# Designing a nanobody against ribosome-binding factor A

A phenylalanine on a strand of ribosome-binding factor A is the landmark of this site. Beside it lie exposed backbone groups, a loop, and a helix bearing leucines and a valine. Every structure and outcome here is computed, and none rests on a binding measurement.

Target sequence: MDYRTQKLEELIKEKLSLLLVKGLKDPRLLDSFITILDVKLARDGRSAKVIISVIGSEKEKSDAIRGFESARGFIQMKIGKELRVKYIPHLYFQLDDETEDRVRLVHRLIELERGEE

Starting nanobody: QVQLVESGGGSVQPGGSLRLSCVVSGYTSGITKIGWFRQVPGKGLEWVSGINLVRDATYYADSVKGRFTISQDNAKNTVYLQMNSLKPEDTAMYYCAAQRWDRRLGTFVNYWGKGTQVTVSS

Folding the sequences together gives this model.
Amino acid sequence: MDYRTQKLEELIKEKLSLLLVKGLKDPRLLDSFITILDVKLARDGRSAKVIISVIGSEKEKSDAIRGFESARGFIQMKIGKELRVKYIPHLYFQLDDETEDRVRLVHRLIELERGEE
Amino acid sequence: QVQLVESGGGSVQPGGSLRLSCVVSGYTSGITKIGWFRQVPGKGLEWVSGINLVRDATYYADSVKGRFTISQDNAKNTVYLQMNSLKPEDTAMYYCAAQRWDRRLGTFVNYWGKGTQVTVSS
């Protein structure tokens, strides 16, 4: 694994976690315990998977994903300013393995509505 | 290390009240949230209520709004959950938990108490 890639992944993880502390205002991100478990950058560096843990029921988990999706543009702008990279990767938010199928279905439906690939 | 000790659980009839306490001690610098979760045997954890210490705000799950009140007493390092109008559905093991931002690790660390049983039955 490229050492620079691993460092960028860890930096994104840290900066996103700090935004959860005091930079994000969506109430769906404020009421349960959310942890950024991992960030996996794509080989071309244009996208990243963000794996999150949400402690709670399916409602808290679904709300968290929707909150991150709603705040994606803001998150990418804030992190991009701090990282001094040519491109901030597009962030895809996923729950840990036990709820991954629900997250993928939601993301697929969003992409179809927007025509994004 | 953060330590959480719950107390105040017990058995009550439907419509009754209980007050849970959570004493917080140890290395408490960086705690951002303290809250209550519950678990019925064979089911996953359910978030009940929490205090967000950074935003100075309290939050409740829809199933307990209007019946439960979370509060804190900083002088005693204690968080309370006042549970009124209890229903059989509230029967569960109740856990106090804290989330701390660890500057060295660059991530959140969660801490859990051992739980206190609440049983609501006629």

Numbering is sequential along each chain and follows no antibody scheme. That phenylalanine, target F33, is surrounded by binder K33, F37, A97 and Q99. The binder's CDR2 meets the target around V21 and L30, while W101 and F108 of CDR3 rest on the helix near target S17. Each mutation is made in the working design, meaning the best one so far.

## Q99V

Binder Q99, in CDR3, lies against target F33 and hydrogen-bonds to T35 and the I34 backbone. Changing it to valine is expected to hurt badly, and the starting design stays. The variant cannot be placed reliably on the target, plausibly because a short, nonpolar side chain cannot bond to the strand.

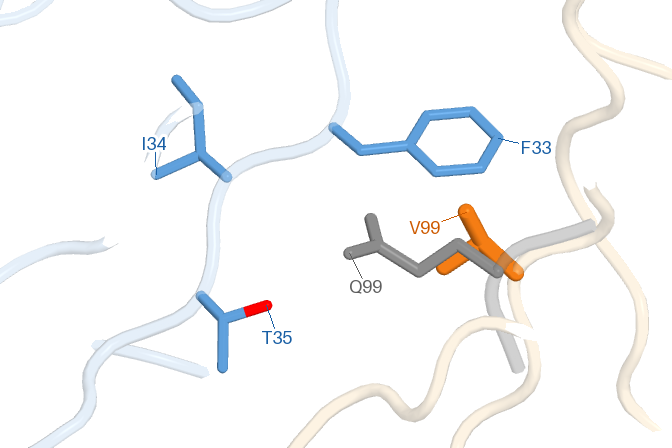
Q99V laid onto the earlier pose beside target F33, I34 and T35, with the old side chain gray, the new one orange and the target's residues blue. Throughout, dashed lines are the polar contacts of just the one model drawn; the text counts only contacts that most of the models share.

## A98Y

A98, in the binder's CDR3, only grazes target F33. With tyrosine there, the modelled interface deteriorates, so alanine remains. Y98 engages F33 just as faintly, although a backbone hydrogen bond appears between binder L45 and target S57. The ring may crowd the base of the loop while adding no useful contact.

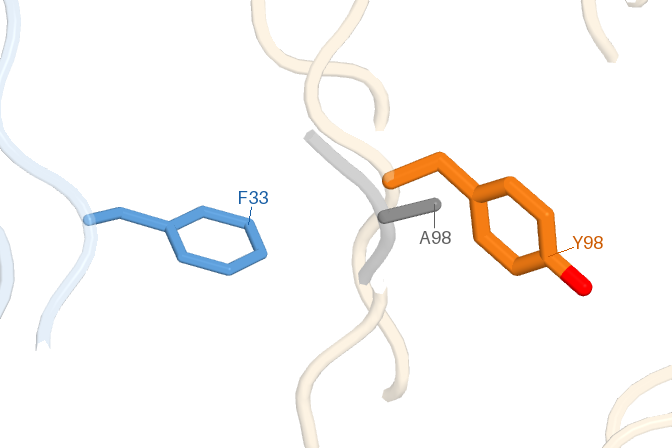
A98Y beside target F33.

## W101N

The ring of binder W101 covers E14, S17 and L18 on the target helix. Asparagine in its place is expected to hurt and is not kept. N101 touches only target V21, which suggests that a small polar group cannot replace the broad aromatic surface.

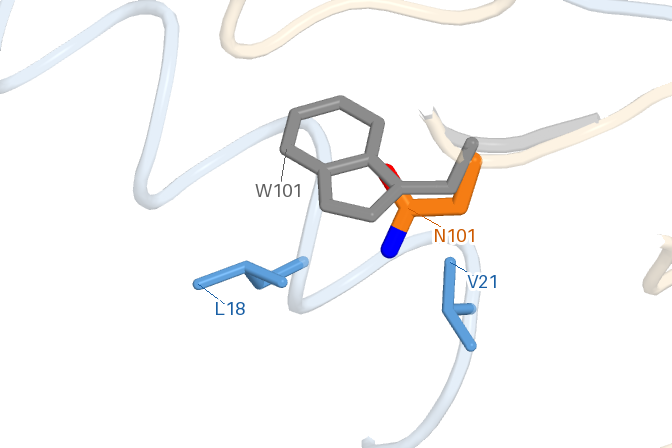
W101N near target L18 and V21, with the old binder laid onto the new pose.

## W101T

Threonine now replaces the same tryptophan over target E14, S17 and L18. The modelled interface deteriorates sharply, and W101 stays. No dependable binding arrangement emerges. As with asparagine, lost helix coverage is a likely cause, and branching close to the backbone may also strain CDR3.

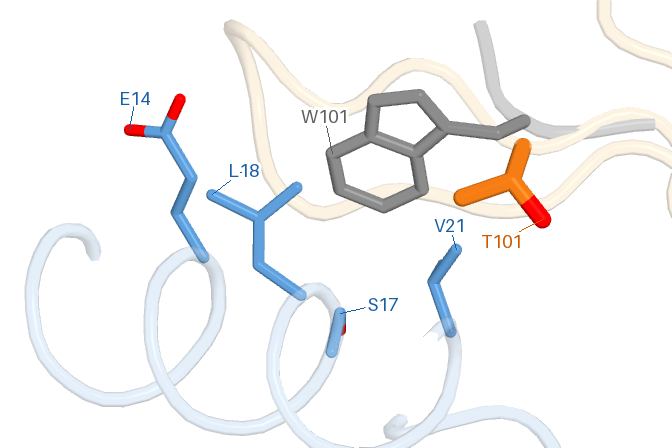
W101T laid onto the earlier pose, with target E14, S17, L18 and V21.

## D102S

Binder D102, next along CDR3, has no lasting contact with the target. Serine here is expected to help, and D102S enters the working design. S102 has no consistent partner in this model either, so contacts do not explain the gain. Removing a negative charge might suit a site that includes several glutamates.

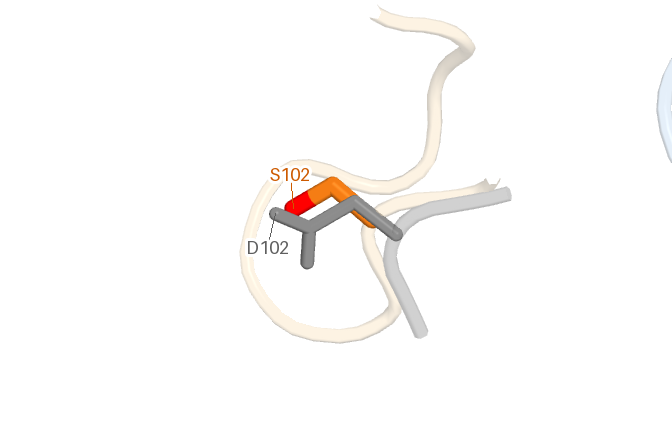
D102S, with no target residue near enough to be drawn.

## Q99I

Isoleucine replaces binder Q99, which touches target F33 and bonds to T35 and the I34 backbone. A large deterioration of the modelled interface follows, and glutamine is retained. The variant's position on the target is uncertain. Offering more hydrophobic surface than valine apparently does not compensate for the missing amide.

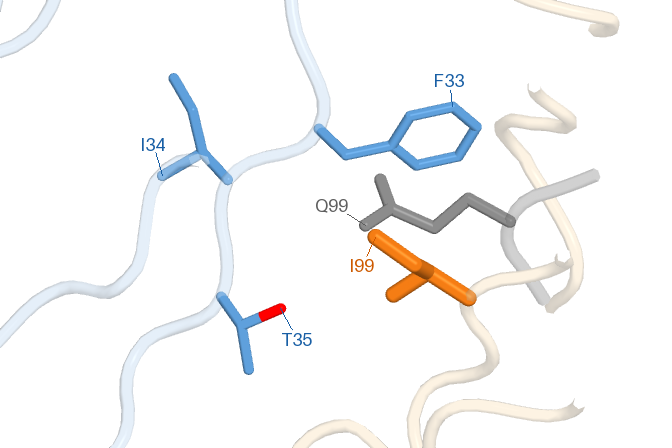
Q99I with target F33, I34 and T35.

## W101Y

This design exchanges binder W101, still resting on target E14, S17 and L18, for tyrosine. The modelled interface improves, making W101Y/D102S the working design. Y101 sits against target L18 and V21, while binder K33 loses its bond to the target L30 backbone. Taken with asparagine and threonine, the result suggests that this position favors an aromatic ring, with tyrosine perhaps better fitted to the helix's nonpolar patch.

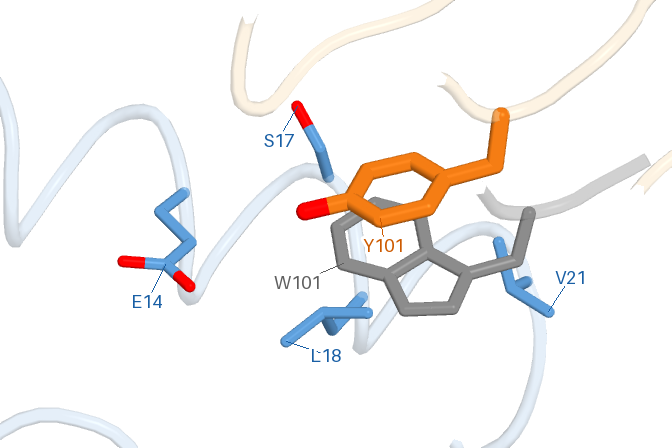
W101Y with target E14, S17, L18 and V21.

## Y111L

Binder Y111, at the end of CDR3, makes no persistent target contact. Leucine leaves the modelled interface about as good as before and is not adopted. L111 likewise finds no partner, and a new bond from the binder G106 backbone to target S17 brings no evident benefit. This side chain seems peripheral.

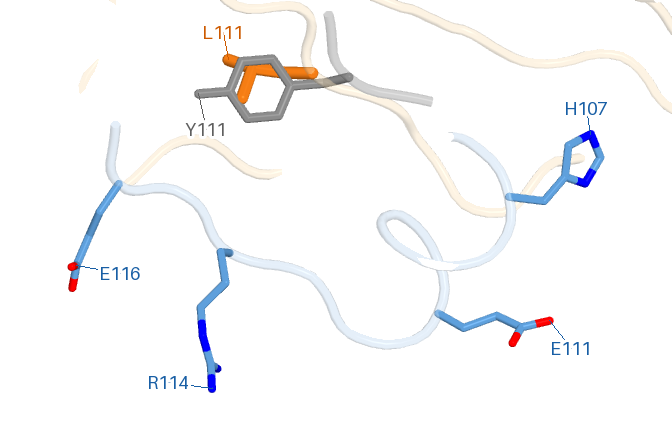
Y111L with target H107, E111, R114 and E116.

## N52R

In CDR2, binder N52 hydrogen-bonds to the backbone of target L30. Arginine is expected neither to help nor to hurt, so the working design is unchanged. R52 leans on L30 and bonds to the target V21 backbone, while binder Y101 loses touch with V21. The gains and losses may simply cancel.

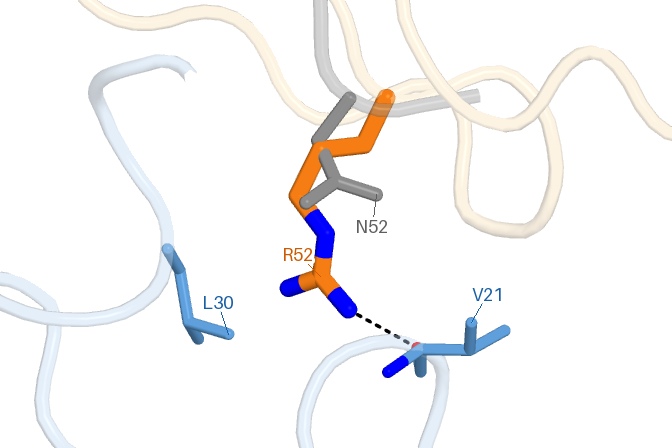
N52R with target V21 and L30.

## N52D

Aspartate replaces the same asparagine, swapping the amide that bonds to target L30 for a carboxylate. This is expected to help, and the working design becomes N52D/W101Y/D102S. D52 itself holds no steady contact with the target. However, binder K33 regains its bond to the L30 backbone, and binder R55 adds bonds to the backbone of target L20 and V21. The benefit may be indirect, with the negative charge organizing nearby basic side chains.

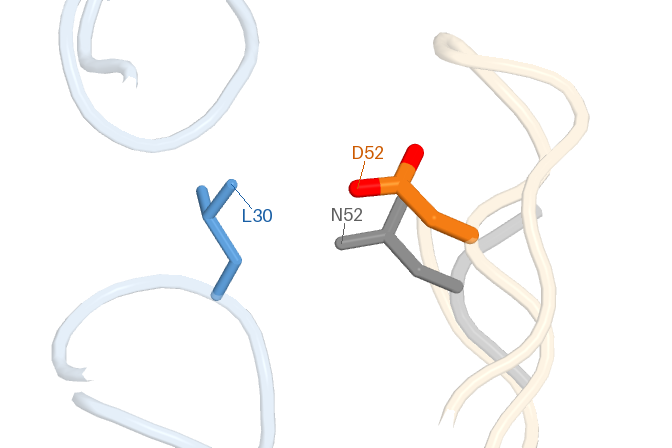
N52D beside target L30.

## T107Y

In the working design, T107 of CDR3 rests against target K13 and hydrogen-bonds to the I36 backbone. The modelled interface deteriorates with tyrosine, so threonine stays. Y107 merely brushes K13 and lacks the I36 bond. Elsewhere, binder T32 and V54 lose target V21, and binder Y59 loses target D31, suggesting that the bulky ring shifts the nanobody.

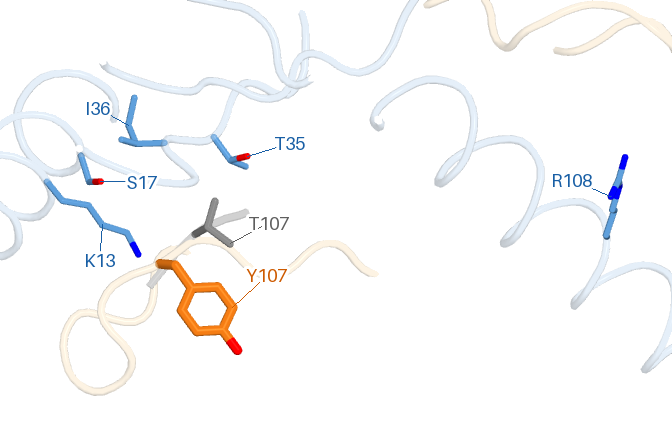
T107Y with target K13, S17, T35, I36 and R108.

## K33L

Binder K33, in CDR1, lies along target F33 and bonds to the backbone of L30 and S32. Leucine is expected to hurt severely and is dropped. The prediction yields no trustworthy placement for this design. Leucine preserves hydrocarbon bulk, so the likely loss is lysine's long reach and its ability to donate hydrogen bonds to backbone carbonyls.

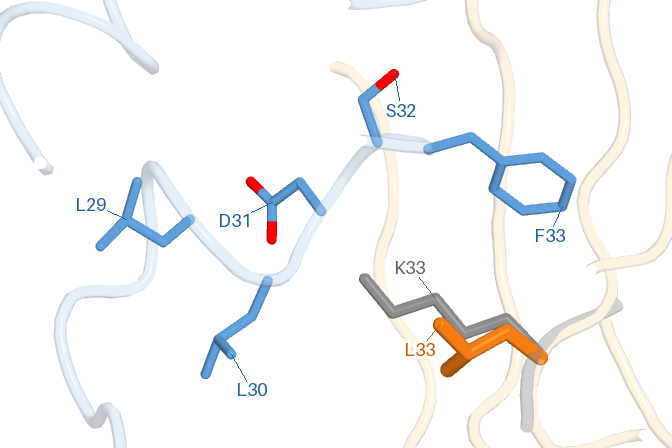
K33L laid onto the earlier pose, with target L29, L30, D31, S32 and F33.

## V54R

V54, in the binder's CDR2, nestles against target V21 and K22. When it becomes arginine, the modelled interface deteriorates, and valine is kept. R54 holds on to V21 but not K22, and a bond now present between the binder G106 backbone and target S17 disappears. A long, positive side chain may be poorly suited to a spot beside a lysine.

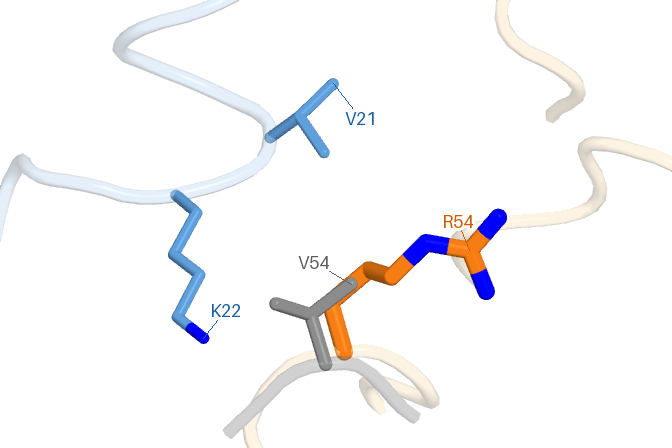
V54R with target V21 and K22.

## Q99F

Phenylalanine takes the place of binder Q99, which at this stage contacts target F33 and bonds to the I34 backbone. The modelled interface deteriorates greatly, leaving the working design as it was. No clear docking arrangement is found. Valine, isoleucine and phenylalanine differ in size and shape, so their shared inability to form side-chain hydrogen bonds is the likeliest explanation.

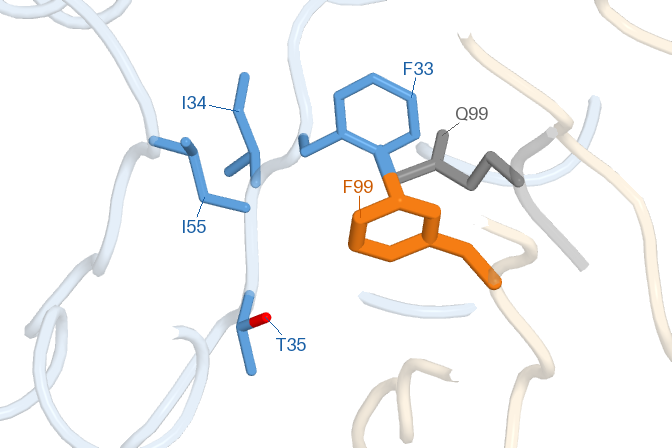
Q99F with target F33, I34, T35 and I55.

## A97V

Binder A97, at the start of CDR3, touches target F33. With valine, the modelled interface holds roughly level, and alanine remains. V97 keeps the F33 contact, and binder N110 gains a bond to target T35 and contact with I55. These gains may be offset as binder W47 loses its bond to the target D31 backbone and binder Y101 parts from target V21.

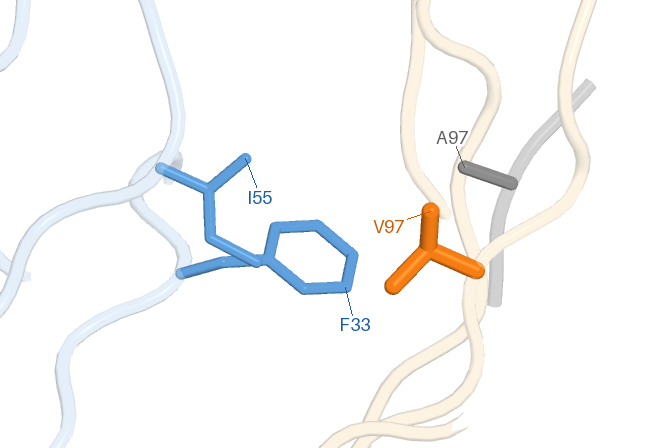
A97V with target F33 and I55.

## R55L

Binder R55, in CDR2, bonds to the backbone of target L20, V21 and L24 and lies against L30. Leucine is expected to make little difference and is not carried forward. L55 retains only the L30 contact. Arginine's bonds may barely repay the cost of displacing water and fixing a flexible side chain, which makes them a doubtful explanation for the benefit of N52D.

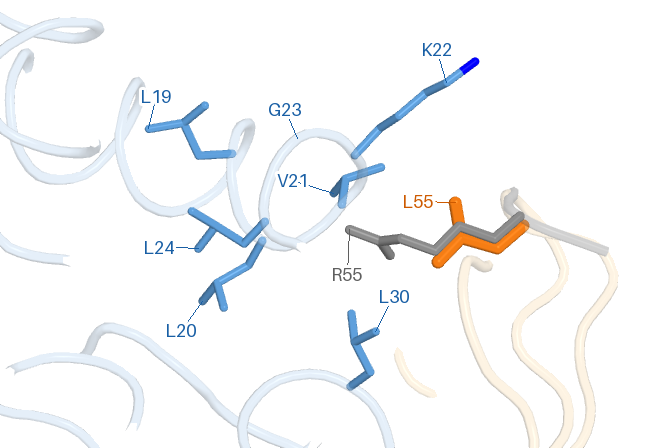
R55L with target L19, L20, V21, K22, G23, L24 and L30.

## N52D/W101Y/D102S

The best design overall carries N52D/W101Y/D102S. Its modelled interface improves greatly on the starting one and is predicted with confidence.

Final nanobody: QVQLVESGGGSVQPGGSLRLSCVVSGYTSGITKIGWFRQVPGKGLEWVSGIDLVRDATYYADSVKGRFTISQDNAKNTVYLQMNSLKPEDTAMYYCAAQRYSRRLGTFVNYWGKGTQVTVSS

In this model, CDR3 also reaches the target's C-terminal end. Binder R100 forms a salt bridge with target E116, and binder S102 hydrogen-bonds to the same glutamate, a contact not evident when serine was introduced. Binder R104 bonds to the target G115 backbone, and binder L105 rests on target L112.

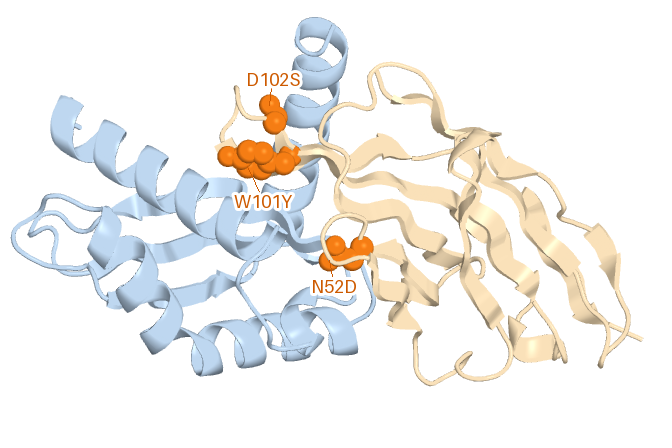
The whole final complex, with the target pale blue, the binder pale orange and the side chains of N52D/W101Y/D102S as orange spheres.

## What this target wants from a binder

Above all, the predictions favor side chains that lie against target F33 while hydrogen-bonding to the nearby backbone. Binder K33 and Q99 do this, and every nonpolar replacement tried at either position is expected to hurt badly. Binder F37, W47, Y59, F108 and W112 supply further packing, though none was varied.

Along the target helix, the models favor an aromatic residue at binder position 101, with tyrosine ahead of tryptophan. They prefer a compact hydrogen-bonding threonine at 107 and a small nonpolar valine at 54. They also favor aspartate at 52 and serine at 102, although neither gain came with a direct contact from the new residue. Binder positions 55, 97 and 111 tolerate the aliphatic replacements tried, without benefit.

The predictions argue against stripping the polar groups from binder positions 33 and 99, shrinking 101 to a small polar residue, adding a bulky ring at 98 or 107, and placing arginine at 54 beside target K22.